Nanobody substitutions against a Nocardioides MoaD/ThiS family protein

Target, the MoaD/ThiS family protein: MSPESSPSSQNETQIIVRYWASARAATGVNEDRLSTDGTLSISDVRDRVLALHPDSDNLERVVASCSVLVDDEPLGRRDPSTVLVSPGQSVEFLPPFAGG

Starting binder, a nanobody (VHH) of 121 residues: QVQLQESGGGLVQPGGSLRLSCAASGRILGIYLASWFRQAPGKEREFVAVAIYSRGSTFYADSVQGRFTVSRDDAKNTVYLQMNSLKPEDTAVYYCAIYAEIAPGILRWYWGQGTQVTVSA

Co-folded model of the target and the binder:
């Protein structure tokens, strides 16, 4: 069934990626929106983020050091290639903080 | 130093096809990402497609999904963008960008000079 009679302004085709601290500095933006028909693994999300920001040579290293939240829940020690996110969900990259 | 040489642009009618090439030369240990971007006059540069070498996967902007295909020839360090069913909206300068390891643990982005694609009746 085509949903053309259900107008939606929702991001049902997009995963929202938010960047904090040094990750925000490395991308130069607060967020990106990744269009996709289906799910992406967190590894896919990282690669998509890198591909969107070819002006940043250090972004790979920065995001590799980040904690990741999926809809506010930490990825923890799970393998990023096995954790899936769907359109409408969010992914946040939070760099570690130095102790104060 | 790494250099990218793009080719394959030109003038084409709506519904036509073009194949862009991006050949990387210079000292490269490995390519991690190969992306295509485009910029139409008066607009911001936009993402078109990416080949992700480590996972063998590809992703496309919504506007080109199903019409464009990125592929690669690893022996030649060359990336291709096959563009089918071209529309006037596809008119832009197309840029290749490659994220490559140029020394152990050292990755850098390199850009081509751009190639013009014009789709007009």
């Amino acid at each position: 069934m085509s949903p053309e009679s259900s107008p939606s302004s929702q991001n049902e085709t997009q995963i929202i990626v938010r960047y904090w601290a040094s990750a925000r500095a490395a991308t130069g933006v607060n967020e990106d929106r990744l269009s996709t028909d289906g799910t992406l693994s967190i590894s896919d999300v990282r690669d998509r983020v890198l591909a969107l920001h070819p002006d940043s040579d250090n972004l790979e290293r920065v995001v590799a050091s980040c904690s990741v939240l999926v809809d506010d829940e930490p990825l923890g020690r799970r393998d990023p290639s096995t954790v899936l996110v769907s359109p409408g969900q969010s992914v946040e990259f939070l760099p570690p903080f130095a102790g104060g | 130093q790494v250099q990218l040489q793009e080719s394959g642009g030109g003038l084409v009618q709506p519904g036509g096809s073009l194949r862009l090439s991006c050949a990387a030369s210079g000292r490269i240990l490995g390519i991690y990402l190969a992306s295509w971007f485009r910029q139409a006059p008066g607009k911001e540069r936009e993402f078109v497609a990416v080949a992700i070498y480590s996972r063998g996967s590809t992703f496309y902007a919504d506007s080109v999904q199903g019409r464009f295909t990125v592929s690669r020839d690893d022996a030649k360090n060359t990336v291709y963008l096959q563009m089918n069913s071209l529309k006037p909206e596809d008119t832009a300068v197309y840029y290749c960008a490659i994220y490559a390891e140029i020394a152990p643990g050292i990755l850098r982005w390199y850009w081509g000079q751009g190639t013009q694609v014009t789709v007009s009746a």

The site centres on the target's helix from Ser43 to Leu52 and the loop that follows it, His53 to Asp57. Its nonpolar middle, made of Leu50, Ala51, Leu52 and Pro54, is bordered by the acidic Asp44, Asp47, Asp55, Asp57 and Glu60 and by the basic Arg48. The starting binder meets it with all three CDRs and with framework residues: Phe47 lies against target Leu52, Phe37 and Trp111 against Pro54, and Arg45 pairs with Asp55.

All structures and binding outcomes here are computed, with no affinity measurement behind them. Numbering runs sequentially along each chain and follows no antibody scheme. Every substitution is in the binder, and each variant is compared with the template, the best design up to that point.

1. Tyr32Lys + Trp109Tyr. In the starting template, Tyr32 of CDR1 has no steady contact with the target, while Trp109 of CDR3 rests on target Ala51 and Pro54 and hydrogen-bonds through its backbone to Asp57. The variant underperforms in silico. Its position on the target is uncertain, so no new contacts can be assigned. Tryptophan had more packing to lose, but the pair does not separate the two effects.

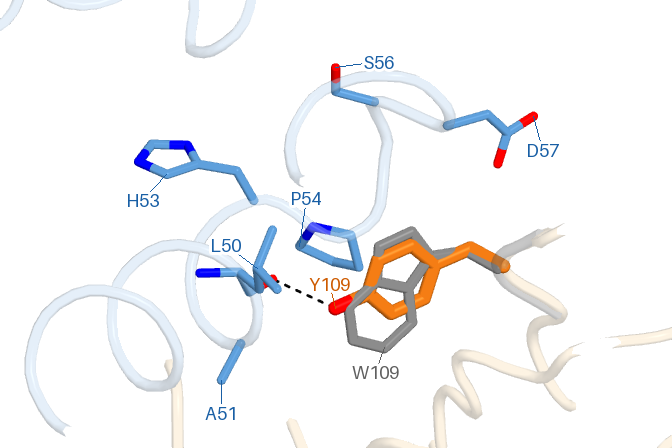
Trp109Tyr beside target Leu50, Ala51, Pro54 and Asp57, with the old side chain gray, the new one orange and the target's residues blue. Throughout, dashed lines are the polar contacts of just the one model drawn; the text goes by what most predictions agree on, which may be fewer bonds.

2. Leu33Ile. Leu33, in CDR1, packs against Leu50 and Ala51 of the target helix. Predicted affinity is essentially unchanged, and the starting design remains the template. Isoleucine reaches the same residues, which suggests that this nonpolar patch accepts either branching pattern in an aliphatic side chain of this size.

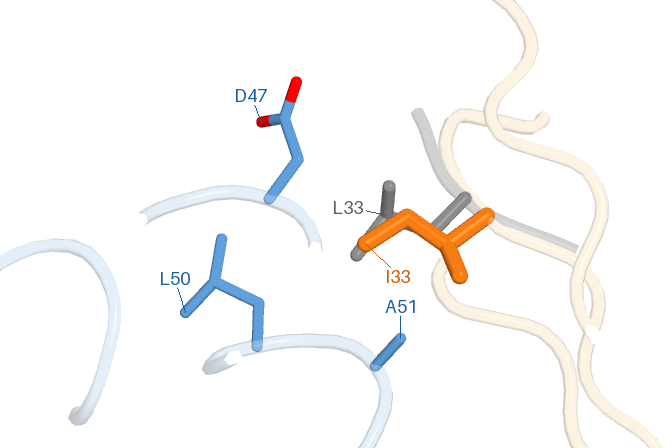
Leu33Ile with target Asp47, Leu50 and Ala51.

3. Trp109Tyr. The tryptophan that covers target Ala51 and Pro54 and makes the backbone bond to Asp57 is now replaced on its own. This variant is predicted to bind far more weakly, and no reliable pose emerges. The broad indole probably bridges the target's helix and loop in a way that tyrosine's single ring cannot match.

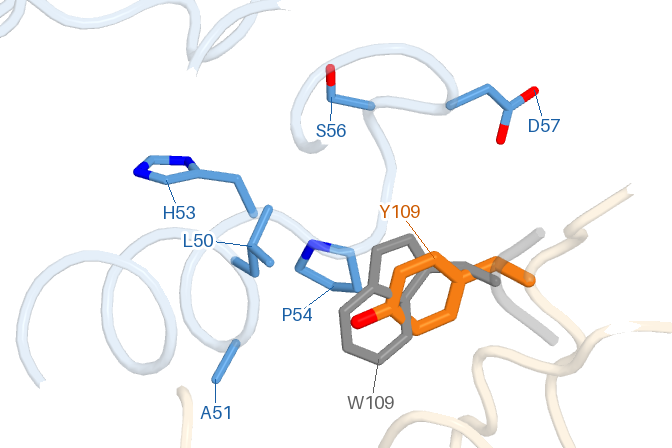
Trp109Tyr with target Leu50, Ala51, Pro54 and Asp57.

4. Ile52Thr. Ile52, in CDR2, lies against target Asp47. Predicted affinity is lower, and the variant has no well-defined placement. Threonine keeps the branched shape but is shorter and more polar. A hydroxyl might seem a natural partner for aspartate, yet the result suggests that nonpolar bulk against the helix is more useful here.

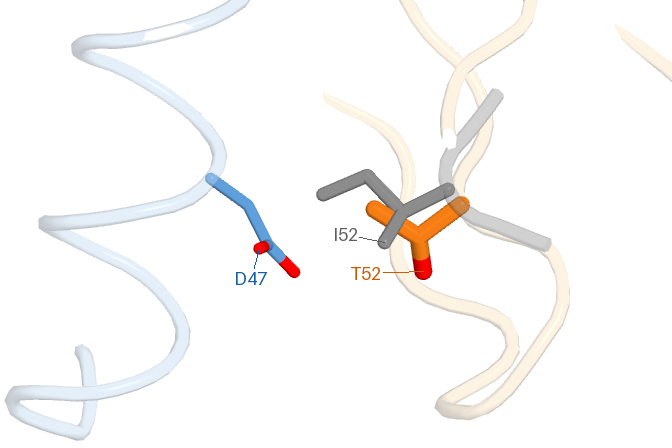
Ile52Thr next to target Asp47.

5. Leu33Ile + Trp109Tyr. Both original residues touch target Ala51, with Leu33 also reaching Leu50, and Trp109 reaching Pro54 and Asp57. The combination is predicted to bind far worse and cannot be placed with confidence. Since Leu33Ile alone is neutral on this template and Trp109Tyr alone is very costly, the loss of tryptophan is the likely cause.

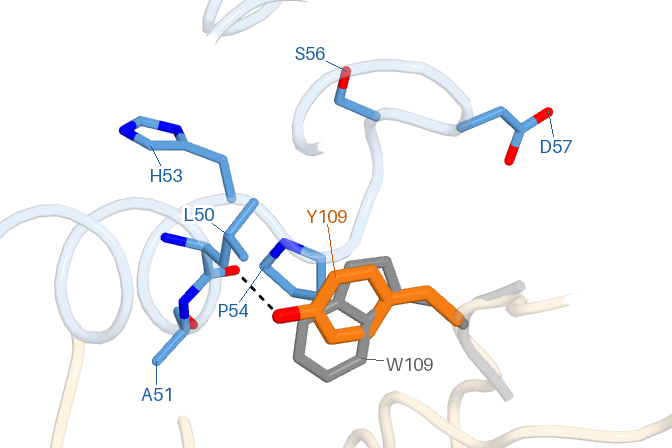
The Trp109Tyr part of the pair, with target Ala51, Pro54 and Asp57.

6. Leu107Tyr + Trp109Tyr. Within CDR3, Leu107 only grazes target Asp57, whereas Trp109 sits on Ala51 and Pro54. The variant underperforms the template in silico, again without a dependable pose. The drop is smaller than with Trp109Tyr alone, but there are no trustworthy contacts to explain why, and the extra aromatic ring does not restore the template's standing.

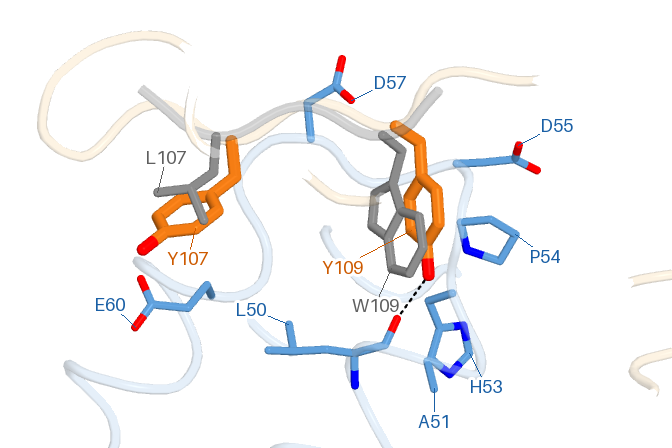
Leu107Tyr + Trp109Tyr with target Ala51, Pro54, Asp57 and Glu60.

7. Val50Ala. Val50, in CDR2, packs against target Ala51. The variant is predicted to bind far more tightly and becomes the template. Ala50 itself makes only faint contact with Ala51, and the gains appear around it. Binder Ser35 now hydrogen-bonds to the backbone of target Ala51, and binder Phe59 gives up target Leu40 to settle on Ala51 and Leu52. Valine probably held the helix slightly away, so trimming it lets the neighbours close in. A residue can touch the target and still be in the way.

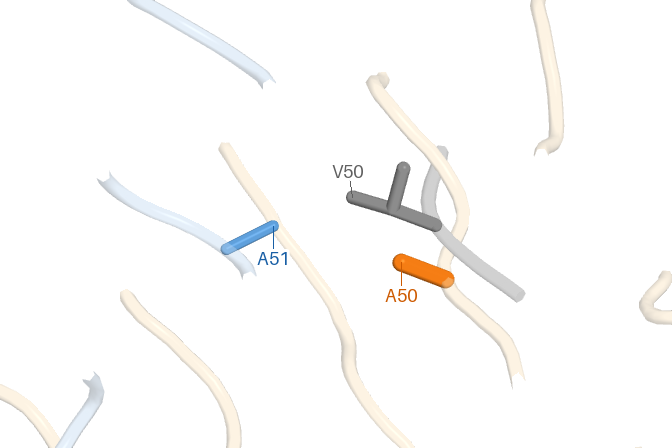
Val50Ala facing target Ala51.

8. Phe59Glu. In the Ala50 template, Phe59 of CDR2 lies across target Arg48, Ala51 and Leu52. Predicted affinity is far lower, and the complex has no settled geometry. Glutamate could in principle pair with Arg48, but it replaces a hydrophobic ring with a charge beside Ala51 and Leu52, where shedding water is likely to be costly.

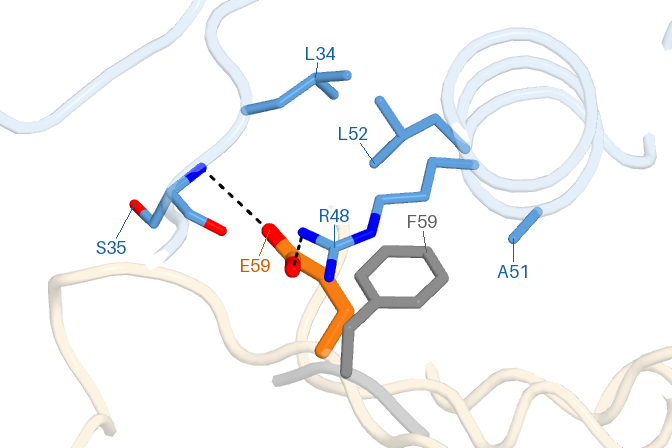
Phe59Glu with target Arg48, Ala51 and Leu52.

9. Arg55Tyr + Tyr99Val. Arg55, in CDR2, forms salt bridges with target Asp44 and Asp47, hydrogen-bonds to the backbone of Ser43, and packs against Ser43 and Asp44. Tyr99, in CDR3, hydrogen-bonds to target Glu60. The variant underperforms by a wide margin in silico and yields no credible pose. Tyrosine lacks arginine's positive charge and valine has no hydroxyl, so both acidic edges of the site presumably lose a partner. How the cost divides between them is unknown.

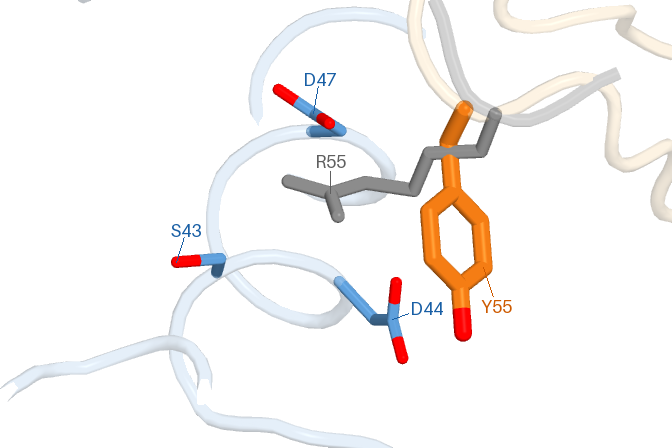
Arg55Tyr near target Ser43, Asp44 and Asp47, with the variant laid onto the earlier design's pose.

10. Leu33Arg. Leu33 covers target Leu50 and Ala51 in the template. With arginine there, the binder is predicted to bind far worse. Arg33 keeps Leu50 and forms a salt bridge with Glu60, but it leaves Ala51 and the pose shifts. Binder Phe37 loses its packing on target Leu52, and binder Arg55 its packing on Asp44. The new charge pair apparently cannot pay for the disturbed fit in the middle of the site.

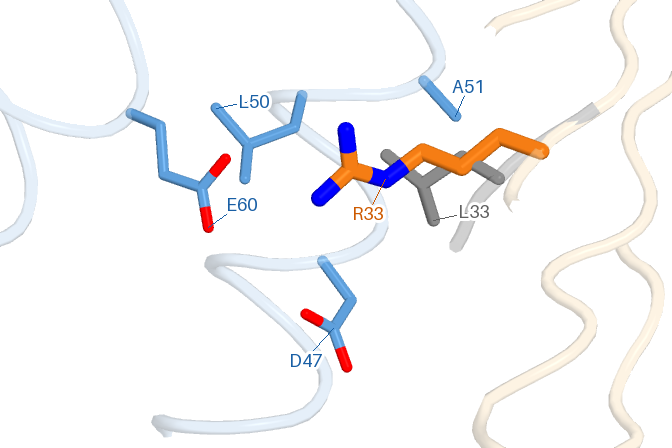
Leu33Arg with target Asp47, Leu50, Ala51 and Glu60.

11. Phe59Tyr. This adds a hydroxyl to the ring that contacts target Arg48, Ala51 and Leu52. The variant is predicted to bind more weakly. Tyr59 retains Arg48 and Leu52 but not Ala51, and elsewhere the hydrogen bond from binder Tyr99 to target Glu60 disappears. Making room for the hydroxyl may displace the ring enough to unsettle the wider fit.

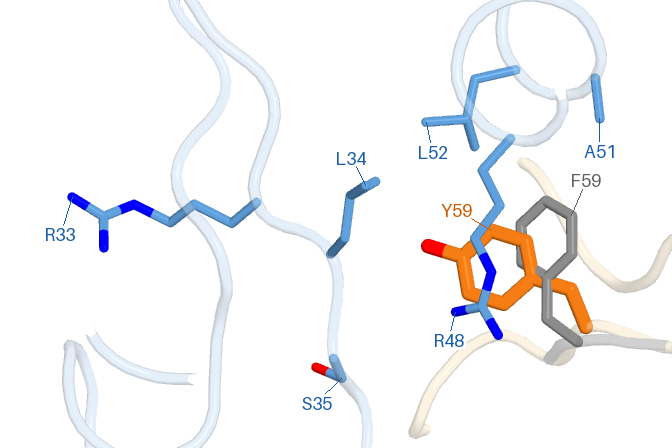
Phe59Tyr with target Ser35, Arg48, Ala51 and Leu52.

12. Phe59Pro + Tyr99Gln. Phe59 supplies the packing on target Arg48, Ala51 and Leu52, and Tyr99 the hydrogen bond to Glu60. Predicted affinity is much lower, with no reliable placement on the target. Proline lacks the ring's reach and may distort the local backbone, while glutamine may not hold a donor where tyrosine does. Neither change is tested alone, although other losses at position 59 make proline a plausible contributor.

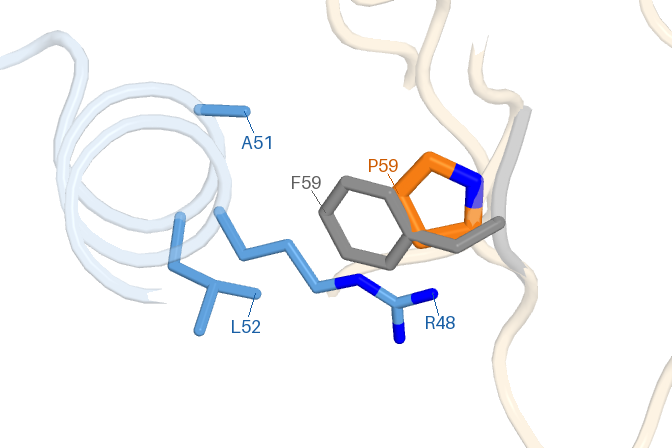
Phe59Pro near target Arg48, Ala51 and Leu52, with the variant laid onto the earlier design's pose.

13. Ala50Leu. The template's Ala50 just brushes target Ala51. This variant is predicted to bind far more weakly, and its pose is unresolved. Alanine is thus favored over both valine and leucine. The simplest reading is steric: the target helix needs to come close here, and a larger side chain obstructs it.

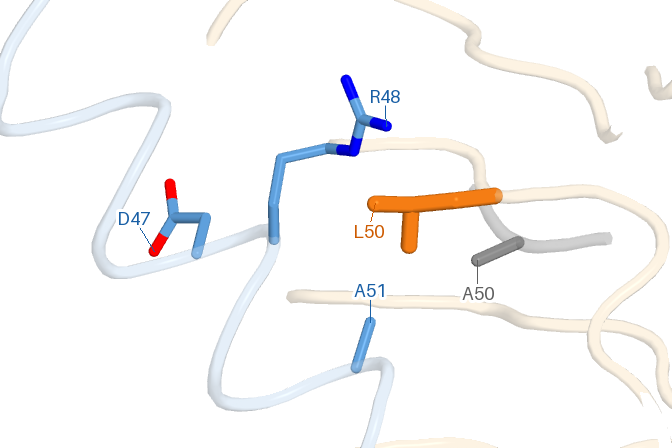
Ala50Leu with target Asp47, Arg48 and Ala51.

14. Phe59His + Leu107Ser. Phe59 rests on target Arg48, Ala51 and Leu52, while Leu107 has no persistent target contact in this template. In silico, the pair underperforms heavily. His59 packs against Arg48 and hydrogen-bonds to it but loses Ala51 and Leu52. Ser107 lightly touches target Asp57 and Glu60, and binder Trp109 picks up Leu50. The lost nonpolar packing at position 59 is the likelier cause, though a contribution from serine cannot be excluded.

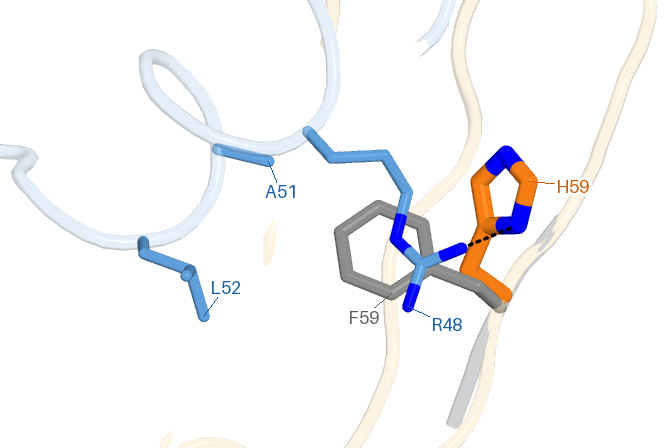
Phe59His with target Arg48, Ala51 and Leu52.

15. Leu33Ile + Gly56Asp. Leu33 packs against target Leu50 and Ala51, and Gly56, in CDR2, makes no lasting contact. The variant outperforms in silico, and both substitutions join Ala50 in the template. Ile33 touches what leucine touched and Asp56 has no steady partner, so the contacts do not explain the gain. Leu33Ile was neutral before Val50Ala, but neither substitution is tested alone on the Ala50 template, and the credit belongs to the pair.

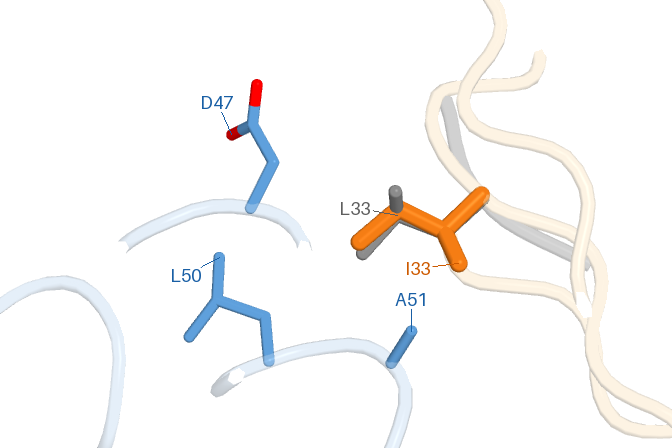
Leu33Ile with target Asp47, Leu50 and Ala51.

16. Trp109Tyr. In the template carrying Ile33, Ala50 and Asp56, Trp109 still spans target Ala51 and Pro54, with its backbone bonded to Asp57. Predicted affinity is lower with tyrosine. This time a pose is available: Tyr109 keeps Pro54 and hydrogen-bonds to the backbone of Leu50, but loses both Ala51 and the bond to Asp57. This supports the inference that the larger indole fits the junction of helix and loop better.

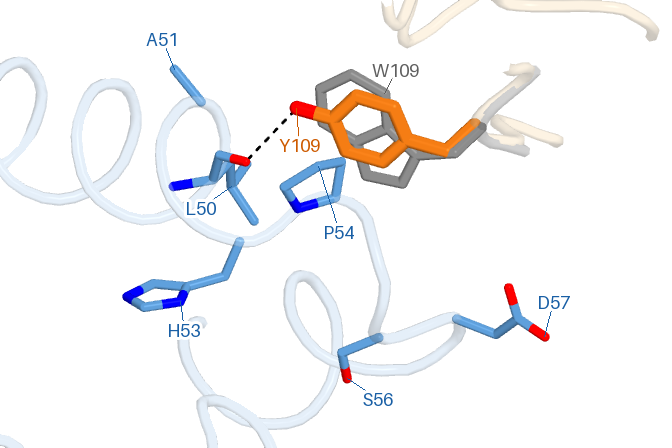
Trp109Tyr with target Leu50, Ala51, Pro54 and Asp57.

17. Phe59Leu. An aliphatic side chain replaces the ring lying on target Arg48, Ala51 and Leu52. The variant is predicted to bind much worse. Leu59 holds Arg48 and Leu52 but misses Ala51, and new packing between binder Ile52 and target Arg48 does not compensate. Hydrophobicity alone seems insufficient. Tyrosine, histidine and leucine all lose Ala51, which suggests that phenylalanine's particular size and flat, nonpolar face are what fit.

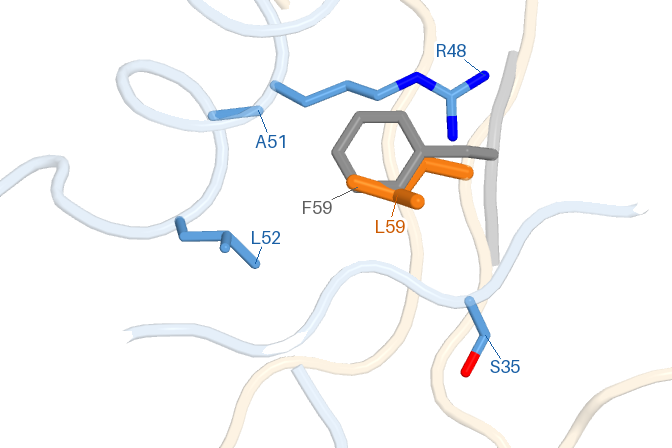
Phe59Leu with target Ser35, Arg48, Ala51 and Leu52.

18. Tyr32Lys. In the current template, Tyr32 hydrogen-bonds to target Asp47. The variant is predicted to bind more tightly and becomes the template. Lys32 trades that bond for a salt bridge with target Glu60, and binder Arg55 gains packing against Asp47. Position 32 can apparently deliver a positive charge to the acidic rim while Ile33 stays on the nonpolar middle, an arrangement that Leu33Arg sacrifices. The loss in variant 1 came on a different template and together with Trp109Tyr, so it was a poor guide to lysine alone.

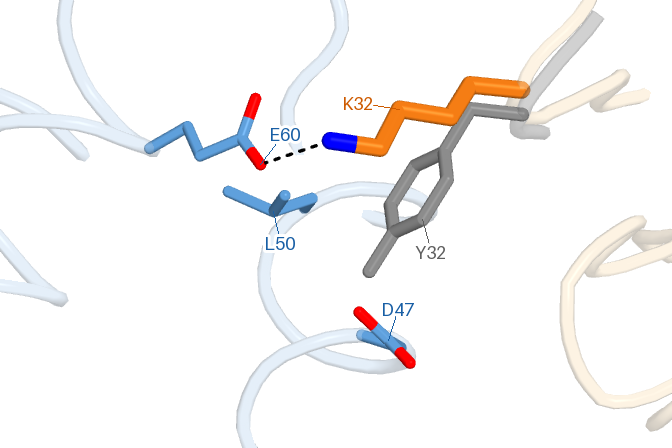
Tyr32Lys with target Asp47, Leu50 and Glu60.

The best design overall carries Tyr32Lys + Leu33Ile + Val50Ala + Gly56Asp. It is predicted to bind far better than the starting nanobody, and its interface is modelled with confidence.

Final binder: QVQLQESGGGLVQPGGSLRLSCAASGRILGIKIASWFRQAPGKEREFVAAAIYSRDSTFYADSVQGRFTVSRDDAKNTVYLQMNSLKPEDTAVYYCAIYAEIAPGILRWYWGQGTQVTVSA

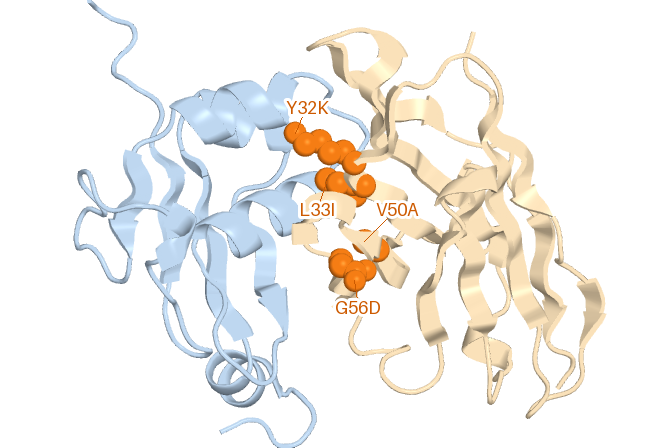
The whole final complex, with the target pale blue, the binder pale orange and the side chains that differ from the start as orange spheres.

For this target, the predictions favor close nonpolar packing around its Ala51. On the binder, that means phenylalanine at 59 for target Arg48, Ala51 and Leu52, tryptophan at 109 for Ala51 and Pro54, and isoleucine or leucine at 33 for Leu50 and Ala51. Position 50 does best small, as alanine, which appears to let binder Ser35 reach the helix backbone, and isoleucine is preferred to threonine at 52. Binder Phe37, Phe47, Ala97 and Trp111 complete the modelled cover over target Leu52 and Pro54, though none is varied here.

Around that core, the favored design offers positive charges and hydrogen-bond donors to the target's acids. Binder Lys32 and Tyr99 meet Glu60, Arg55 meets Asp44 and Asp47, and Arg45 meets Asp55. Of these, only Lys32 is supported by a single substitution, and the nearby Asp56 of the binder is supported only together with Ile33. The predictions argue against bulk at 50, arginine at 33, tyrosine at 109 and every tested replacement for Phe59. In these variants, a new hydrogen bond or salt bridge does not pay when it costs the packing of position 33, 59 or 109 on target Ala51.